Q: The target is a DUF5666 domain-containing protein, possibly just one domain of it: MNLSRRILPVMLLLPAAAMAQQPARRGPNGGPVVTADGHPIELVLSGTTLTLFVSEENGRPMSSARANGRVTVQAAGQTATVTLAPAEPNRLVGTLAAPLAPGARVVFTGTLSDGHRVTARYVVE

The starting antibody Fv, numbered sequentially along each chain, is: VH: EVQLVESGGGLVQPGGSLRLSCAASGFTLDDYWMHWVRQAPGKGLEWVAAIDTVSGDTYYADSVKGRFTISADTSKNTAYLQMNSLRAEDTAVYYCSRENFLFELDVWGQGTLVTVSS VL: DIQMTQSPSSLSASVGDRVTITCRASQDIYNRLAWYQQKPGKAPKLLIYSASTLQSGVPSRFSGSRSGTDFTLTISSLQPEDFATYYCQQDRKLAFTFGQGTKVEIK

Here is the predicted structure of the unmutated complex.
């Protein structure tokens, strides 16, 4: 299937919800949202700061107290692991060695404050 | 080469104590969760305890809570299981295992046998 | 605690057979499930994680799948070295729990 560039961010692609790669759903903080084992989690990148906004399975913001996790970043054939720290009310924050370029892959793995283990994968746009 | 080696198993009377050690080589404990999993003779696997080596938080199966203590000494790259008030039903091979970033128990030791008998 | 109900408890099969082992979680665990192989006198060995992802070095005849809370380990063409006991394990939350195990015997 030959798919054109994605410039229709909010329009429903009917009928074929087709092979076109749809843009990641954007969260309230402007980053892509991935549902990680039932939990919507938004990734925000600002310079060398990586922030994950964590949510309950119903989508409401979730306390990050006692939550933990890591991201594995793969870019230009290099792989790095960044440990995340909780930042209230609902964030996990890490510091990157350098800003991520488009196409970089980010794998989040963490234990949320309800004890659930979750994994999310992102491709930086 | 990544390895875990358990030690400290043996024969002990009911009500006694033992301390198991899990020496790690080829990686540093402070990057991983460490677990103990046991297997009674002829039986299945039973999770026993875990420690998050970063936070120091510990977790226990109900069957051992209050009697067993998991700990880690990152300077010795070794995890421990202190077992107190041992009972016959604690008789098992005790494995230590490493949990990686994808929740996998990807490295296991060969186990150490604990026998609790009069 | 999340209970894992594994079946069958044992089976006998011939080399070349397709073998299916099932595991049911007592609640939704999404893809938080692993499969292990254990041979007599040895530690368990990770085969599959995240329900369907093969661990490095595991032969492609092993596969895992999920339908809701039902999980399946399949060996597409049983080999003599596949004689072992297989366990599912949920890693959704602690306490980690294992299925009761399935002993696979070669006829």
């Amino acid at each position: 299937m030959n798919l054109s560039r994605r410039i229709l961010p909010v329009m429903l692609l009917l009928p074929a919800a087709a092979m076109a790669q749809q843009p990641a759903r954007r969260g309230p903080n402007g980053g892509p949202v991935v549902t990680a084992d039932g939990h919507p989690i938004e990734l925000v990148l600002s310079g060398t700061t990586l922030t994950l906004f964590v949510s309950e399975e119903n989508g409401r913001p979730m306390s990050s107290a006692r939550a933990n996790g890591r991201v594995t970043v793969q870019a230009a054939g290099q792989t790095a692991t960044v440990t995340l720290a909780p930042a209230e009310p609902n964030r996990l924050v890490g510091t990157l060695a350098a800003p991520l370029a488009p196409g970089a892959r980010v794998v989040f793995t963490g234990t949320l404050s309800d004890g659930h283990r979750v994994t999310a994968r992102y491709v930086v746009e | 080469e990544v390895q875990l080696v358990e030690s400290g198993g043996g024969l002990v009377q009911p009500g006694g104590s033992l301390r198991l050690s899990c020496a790690a080589s080829g990686f540093t404990l402070d990057d991983y969760w460490m677990h103990w999993v046991r297997q009674a003779p002829g039986k299945g696997l039973e999770w026993v305890a875990a420690i998050d080596t970063v936070s120091g938080d510990t977790y226990y199966a109900d069957s051992v809570k209050g009697r067993f203590t998991i700990s880690a000494d990152t300077s010795k790259n070794t995890a421990y299981l202190q077992m107190n008030s041992l009972r016959a039903e604690d008789t098992a091979v005790y494995y230590c295992s490493r949990e990686n970033f994808l929740f996998e128990l990807d490295v296991w030791g060969q186990g150490t046998l604990v026998t609790v008998s009069s | 605690d999340i209970q894992m109900t594994q079946s069958p408890s044992s089976l006998s099969a011939s080399v070349g057979d397709r073998v299916t082992i099932t595991c049911r979680a007592s609640q939704d665990i999404y893809n938080r499930l692993a499969w292990y192989q254990q041979k007599p006198g040895k530690a368990p060995k990770l085969l599959i994680y995240s329900a369907s992802t093969l661990q490095s070095g595991v032969p492609s005849r092993f596969s895992g799948s999920r339908s809701g809370t039902d999980f399946t380990l399949t060996i597409s063409s049983l080999q003599p070295e596949d004689f072992a006991t297989y366990y599912c394990q949920q890693d959704r939350k602690l306490a980690f729990t294992f299925g009761q195990g399935t002993k696979v015997e070669i006829k």

A: All structures and outcomes here are computed, with each effect judged from a predicted interface and nothing measured in a lab.

Q: The first candidate combines heavy L102Y and F103Q with light R92T. What happens?

A: Predicted affinity is far lower, with no reliable pose. In the start, heavy Leu102 grazes target Thr109, while Phe103 rests on Thr109, Gly110, Arg117 and Val118. Light Arg92, in CDR-L3, forms a salt bridge with target Glu57 and hydrogen bonds to His116 and the backbones of Asp37 and Arg117. Threonine probably cannot span that network, though the three swaps cannot be separated. The start remains the reference.

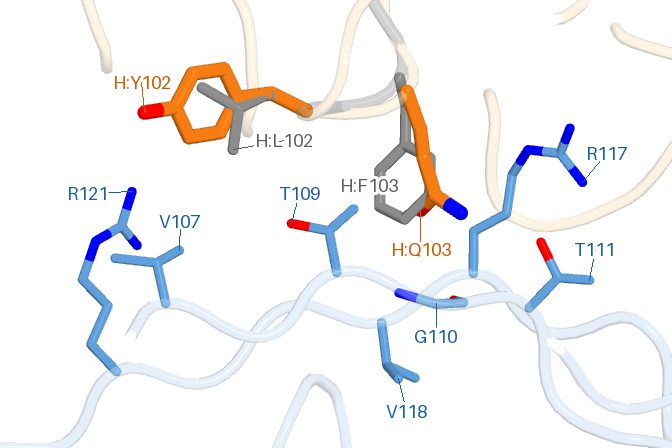
Heavy L102Y and F103Q overlaid on the earlier pose near target Thr109, Gly110 and Arg117, with old side chains gray, new ones orange and target residues blue. Here and below, any dashes link polar atoms that lie close in one sampled model; the text follows the consensus of the predictions, so the two can differ.

Q: What about heavy D31N alone?

A: It is predicted to be damaging and is dropped. Either residue at this CDR-H1 position hydrogen bonds through its backbone to target Arg70, so the contacts do not explain the loss. Negative charge near that arginine may help.

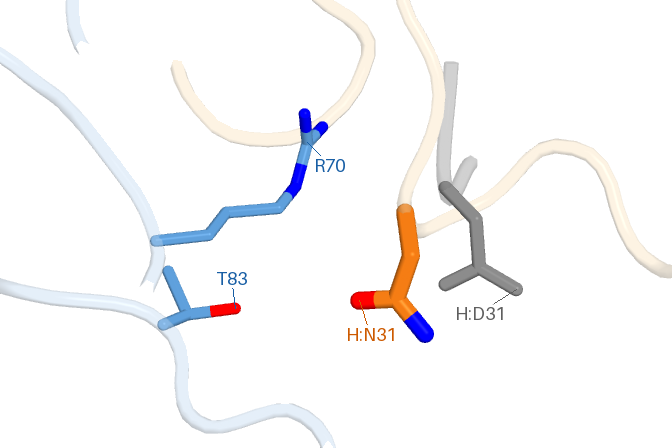
Heavy D31N with target Arg70 and Thr83.

Q: And heavy F103Q by itself?

A: Predicted affinity is higher, making this the reference. In CDR-H3, glutamine gives up the ring's contact with target Val118, keeps the other packing and hydrogen bonds to the Gly110 backbone. Light Arg32 gains a hydrogen bond to target Thr119, while nearing the like-charged Arg117. A polar side chain may suit this exposed strand backbone better than a ring.

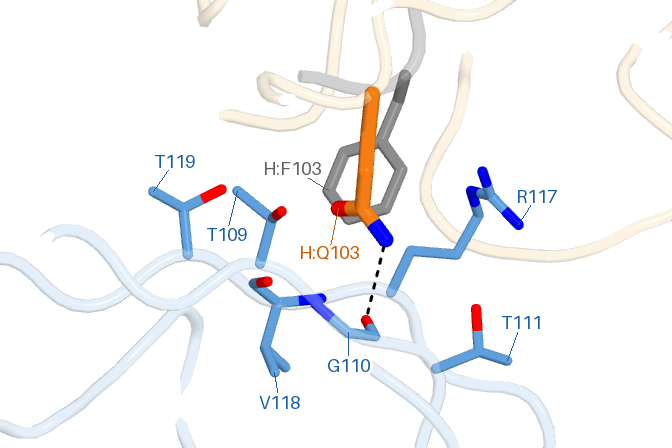
Heavy F103Q with target Thr109, Gly110, Arg117 and Val118.

Q: How does heavy W33H fare with light D91N and R92K?

A: The set is predicted to be severely damaging, leaving no dependable pose, and is discarded. Heavy Trp33 and light Asp91 have only glancing contacts to lose, both including target Arg117. Lysine keeps the charge of light Arg92 but lacks its forked, multi-bonding tip, a plausible but unisolated cause.

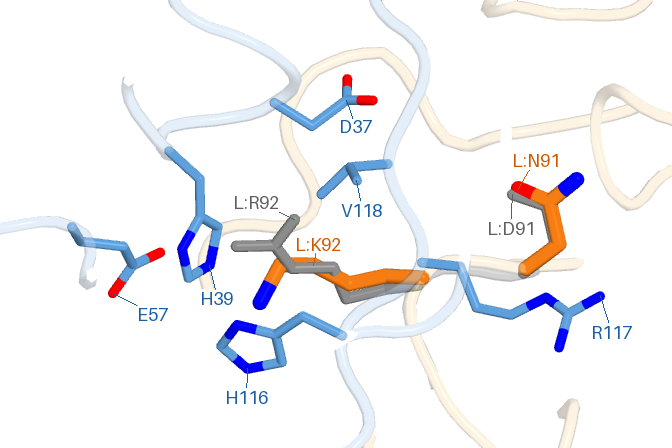
Light R92K and D91N overlaid on the earlier pose near target Asp37, Glu57, His116 and Arg117.

Q: Suppose heavy Y59S joins light K93R and F96V?

A: Predicted affinity is much lower, so the reference stands. Light Arg93 turns a faint contact into hydrogen bonds with target His116 and the Asp114 backbone. However, light Val96 loses phenylalanine's packing on target Arg117, heavy Ser59 no longer brushes Asn68, and heavy Phe101 leaves Thr81. The lost packing may outweigh the new bonds.

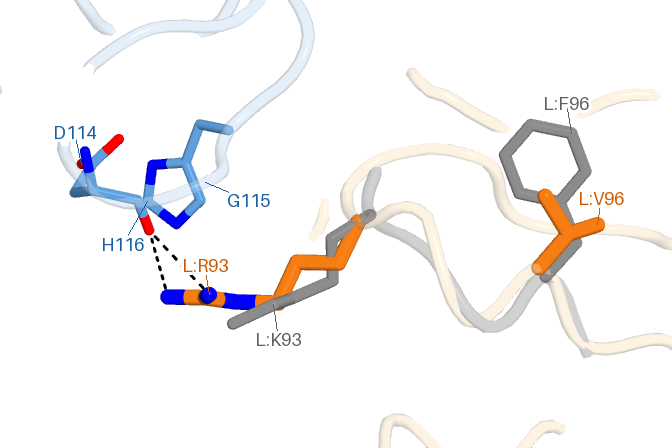
Light K93R and F96V near target Asp114, Gly115 and His116, with the old binder overlaid on the new pose.

Q: What do heavy D52N, T53P and V54D do in CDR-H2?

A: Together they are predicted to be advantageous, and all enter the reference. Where Val54 only skims target Thr83, Asp54 packs against it and forms a salt bridge with Arg70. Asn52 still just brushes target Asn68, and Pro53 now grazes Arg70. The charge pair is the likeliest contributor, though this candidate does not isolate it.

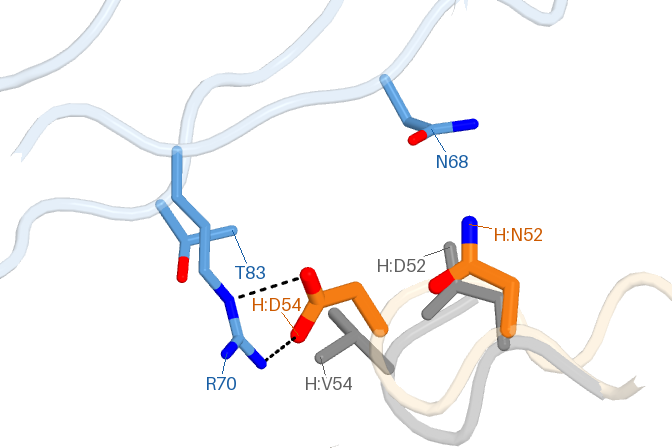
Heavy V54D and D52N near target Asn68, Arg70 and Thr83, with the old binder overlaid on the new pose.

Q: How about heavy G26P and N52R with light R92G?

A: Predicted affinity is far lower, no credible pose emerges, and nothing is kept. Heavy Gly26 has no stable contact to lose, and Asn52 only a faint one with target Asn68. Glycine at light 92 removes the side chain linking target Asp37, Glu57 and His116, although the heavy swaps could also hurt.

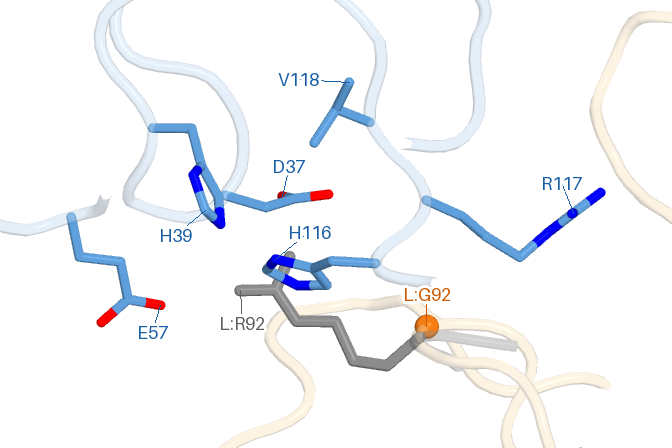
Light R92G with target Asp37, Glu57, His116 and Arg117.

Q: And heavy E99D with light T53S and R92Y?

A: This candidate is predicted to be highly damaging, again without a trustworthy pose, and is set aside. Heavy E99D shortens the acid that pairs with target Arg117, while light Thr53 makes no lasting contact. Tyrosine at light 92 offers bulk but no positive charge for target Glu57, which may be the main cost.

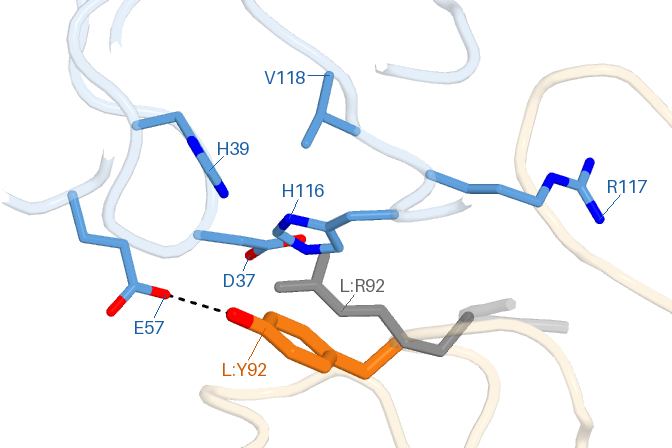
Light R92Y with target Asp37, Glu57, His116 and Arg117.

Q: What follows from heavy Y32I?

A: It is predicted to be tolerated, with essentially no change, so the reference keeps Tyr32. Both side chains merely skim target Arg70, suggesting that the ring contributes little.

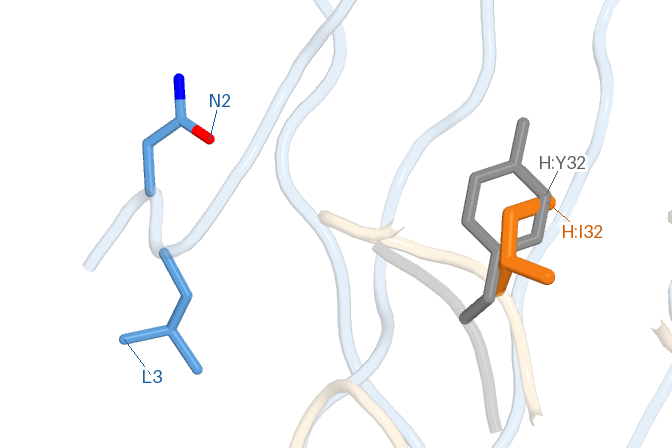
Heavy Y32I with target Asn2 and Leu3.

Q: What of heavy F27A with light T53K and L94Y?

A: Predicted affinity is lower, and none carries forward. Light Tyr94 replaces a faint contact with a hydrogen bond to target Arg117, which also gains a salt bridge and backbone hydrogen bond from light Asp91. But light Lys53 brings positive charge near target Arg121, and heavy Asp54 loses its salt bridge with Arg70. Those costs may dominate. Heavy 27 has no consistent contact either way.

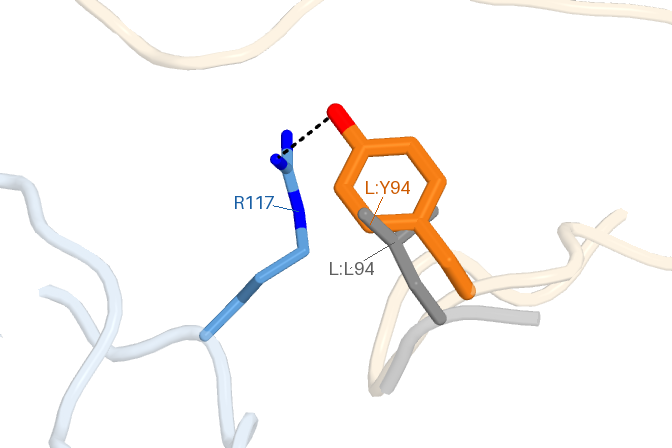
Light L94Y with target Arg117.

Q: How do heavy E99D, N100D and L102I perform in CDR-H3?

A: The trio is predicted to be advantageous and becomes the reference. Asp99 keeps the salt bridge with target Arg117, Asp100 newly brushes Arg6, and position 102 shifts its packing from Val10 to Thr109.

Elsewhere in the heavy chain, Asp31 trades its backbone hydrogen bond to target Arg70 for a salt bridge, Asp30 takes up such a backbone bond, and Asn52 hydrogen bonds to Asn68. Phe101 loses its backbone bond to target Thr109, and Gln103 its packing there. The gain may reflect a better overall seating, with no single swap creditable.

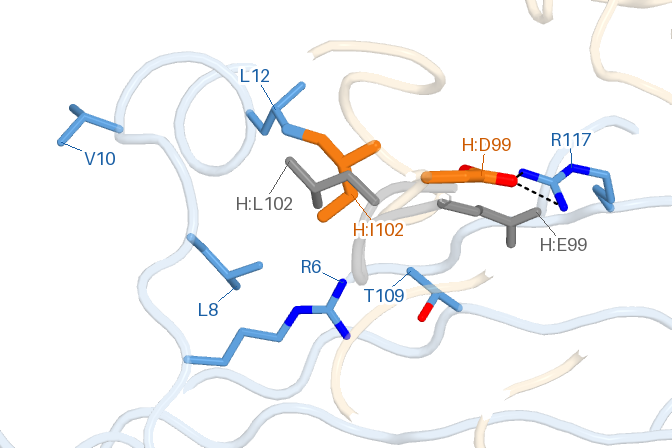
Heavy L102I and E99D with target Val10, Thr109 and Arg117.

Q: What if heavy D54S accompanies light R92I and F96M?

A: Predicted affinity is far lower, with no convincing pose, and the reference holds. The swaps remove heavy Asp54's charge beside target Arg70, light Arg92's network around Glu57, and light Phe96's ring against Arg117. Any of these could matter.

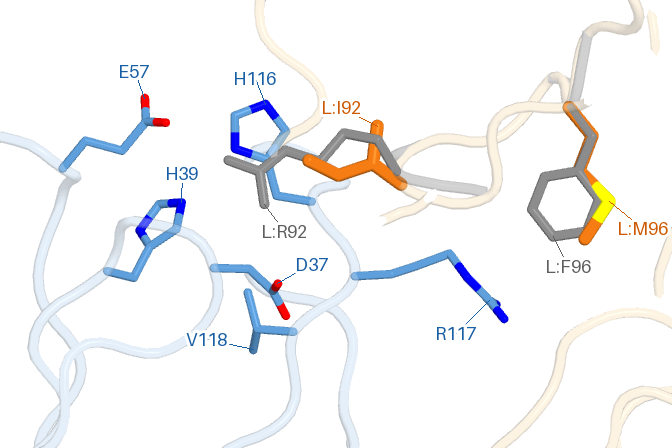
Light R92I and F96M overlaid on the earlier pose near target Glu57, His116 and Arg117.

Q: And heavy F101W alone?

A: The swap is predicted to be damaging, so Phe101 stays. Both rings lie on target Thr109 and Gly110, but tryptophan contacts Arg70 instead of Arg117, and light Asp91 loses its salt bridge with Arg117. The larger ring probably disturbs the fit there.

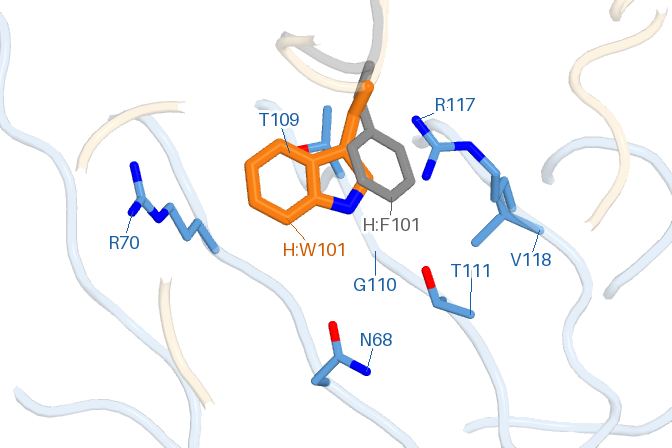
Heavy F101W with target Arg70, Thr109, Gly110 and Arg117.

Q: What does heavy D54N do?

A: It gives lower predicted affinity and is not kept. The neutral amide only grazes target Arg70, losing the salt bridge and the packing on Arg70 and Thr83. The hydrogen bonds from heavy Asp30 to Arg70 and heavy Asn52 to Asn68 also vanish, though light Tyr30 gains packing on target Glu57. Since the shape hardly changes, charge appears to be what counts.

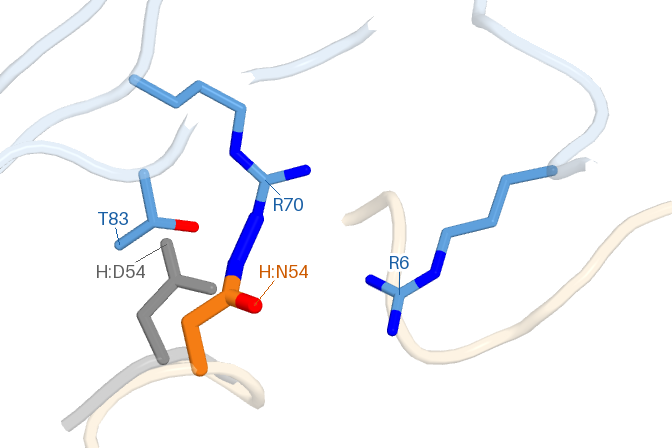
Heavy D54N with target Arg6, Arg70 and Thr83.

Q: How do heavy I102L and Q103R fare with light framework swap Y49I?

A: They are predicted to be damaging, leaving the reference unchanged. Heavy 102 packs on target Thr109 either way, and heavy 103 and light 49 have no stable target contact before or after. The contacts leave this result unexplained.

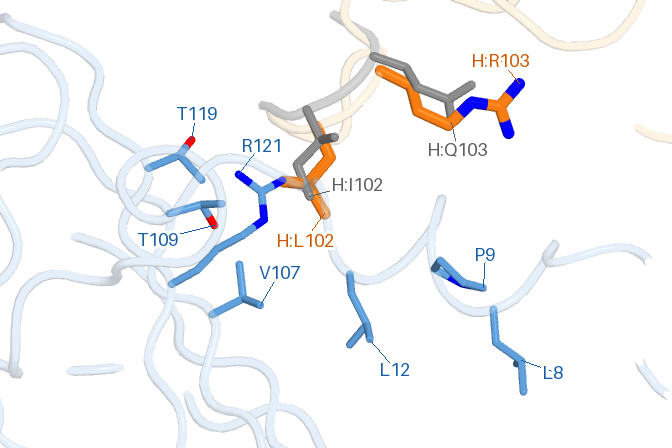
Heavy I102L and Q103R with target Thr109, Thr119 and Arg121.

Q: What about light R32E in CDR-L1?

A: Predicted affinity is far lower, no reliable pose remains, and Arg32 is retained. It forms a salt bridge with target Asp37, packs on Asp37 and Arg117, and hydrogen bonds to Thr119 and the Arg117 backbone. Glutamate might relieve repulsion from Arg117, but it presumably repels Asp37 and cannot donate those bonds.

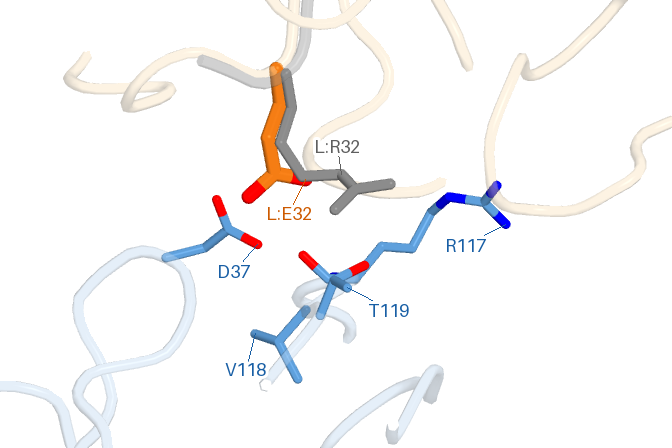
Light R32E overlaid on the earlier pose near target Asp37, Arg117 and Thr119.

Q: Which design is best overall?

A: The one carrying heavy D52N, T53P, V54D, E99D, N100D, L102I and F103Q, with the light chain unchanged. Its interface is confidently modelled, and its predicted affinity is far higher than the start's: VH: EVQLVESGGGLVQPGGSLRLSCAASGFTLDDYWMHWVRQAPGKGLEWVAAINPDSGDTYYADSVKGRFTISADTSKNTAYLQMNSLRAEDTAVYYCSRDDFIQELDVWGQGTLVTVSS VL: DIQMTQSPSSLSASVGDRVTITCRASQDIYNRLAWYQQKPGKAPKLLIYSASTLQSGVPSRFSGSRSGTDFTLTISSLQPEDFATYYCQQDRKLAFTFGQGTKVEIK

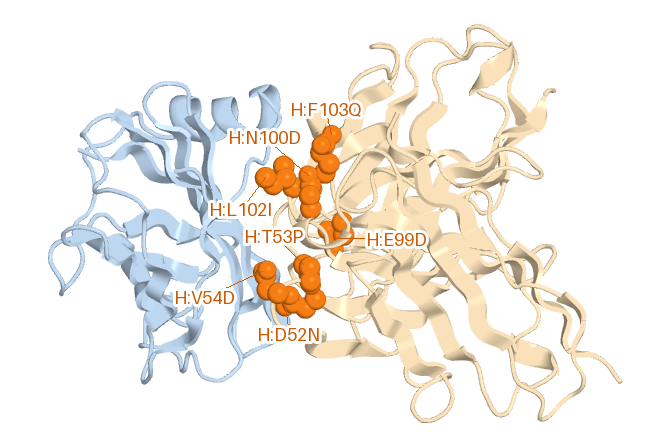
The final complex, with the target pale blue, the binder pale orange and side chains that differ from the start as orange spheres.

Q: What does this target want from a binder?

A: The predictions favor acids facing its strand arginines: heavy Asp31 and Asp54 at Arg70, and heavy Asp99 and light Asp91 at Arg117. They also favor light Arg32 and Arg92 facing its acidic loop residues, Asp37 and Glu57. Every candidate replacing Arg92 loses its pose, though always alongside other swaps.

Packing comes from heavy Phe101 and Ile102 on target Thr109, light Phe96 on Arg117, and light Tyr30 on Asp37 and Gly38. Heavy 103 does better with glutamine than phenylalanine, while heavy 32 tolerates isoleucine. The predictions argue against neutralizing heavy 31 or 54, enlarging heavy 101 to tryptophan, reversing the charge at light 32, or giving up light Arg92.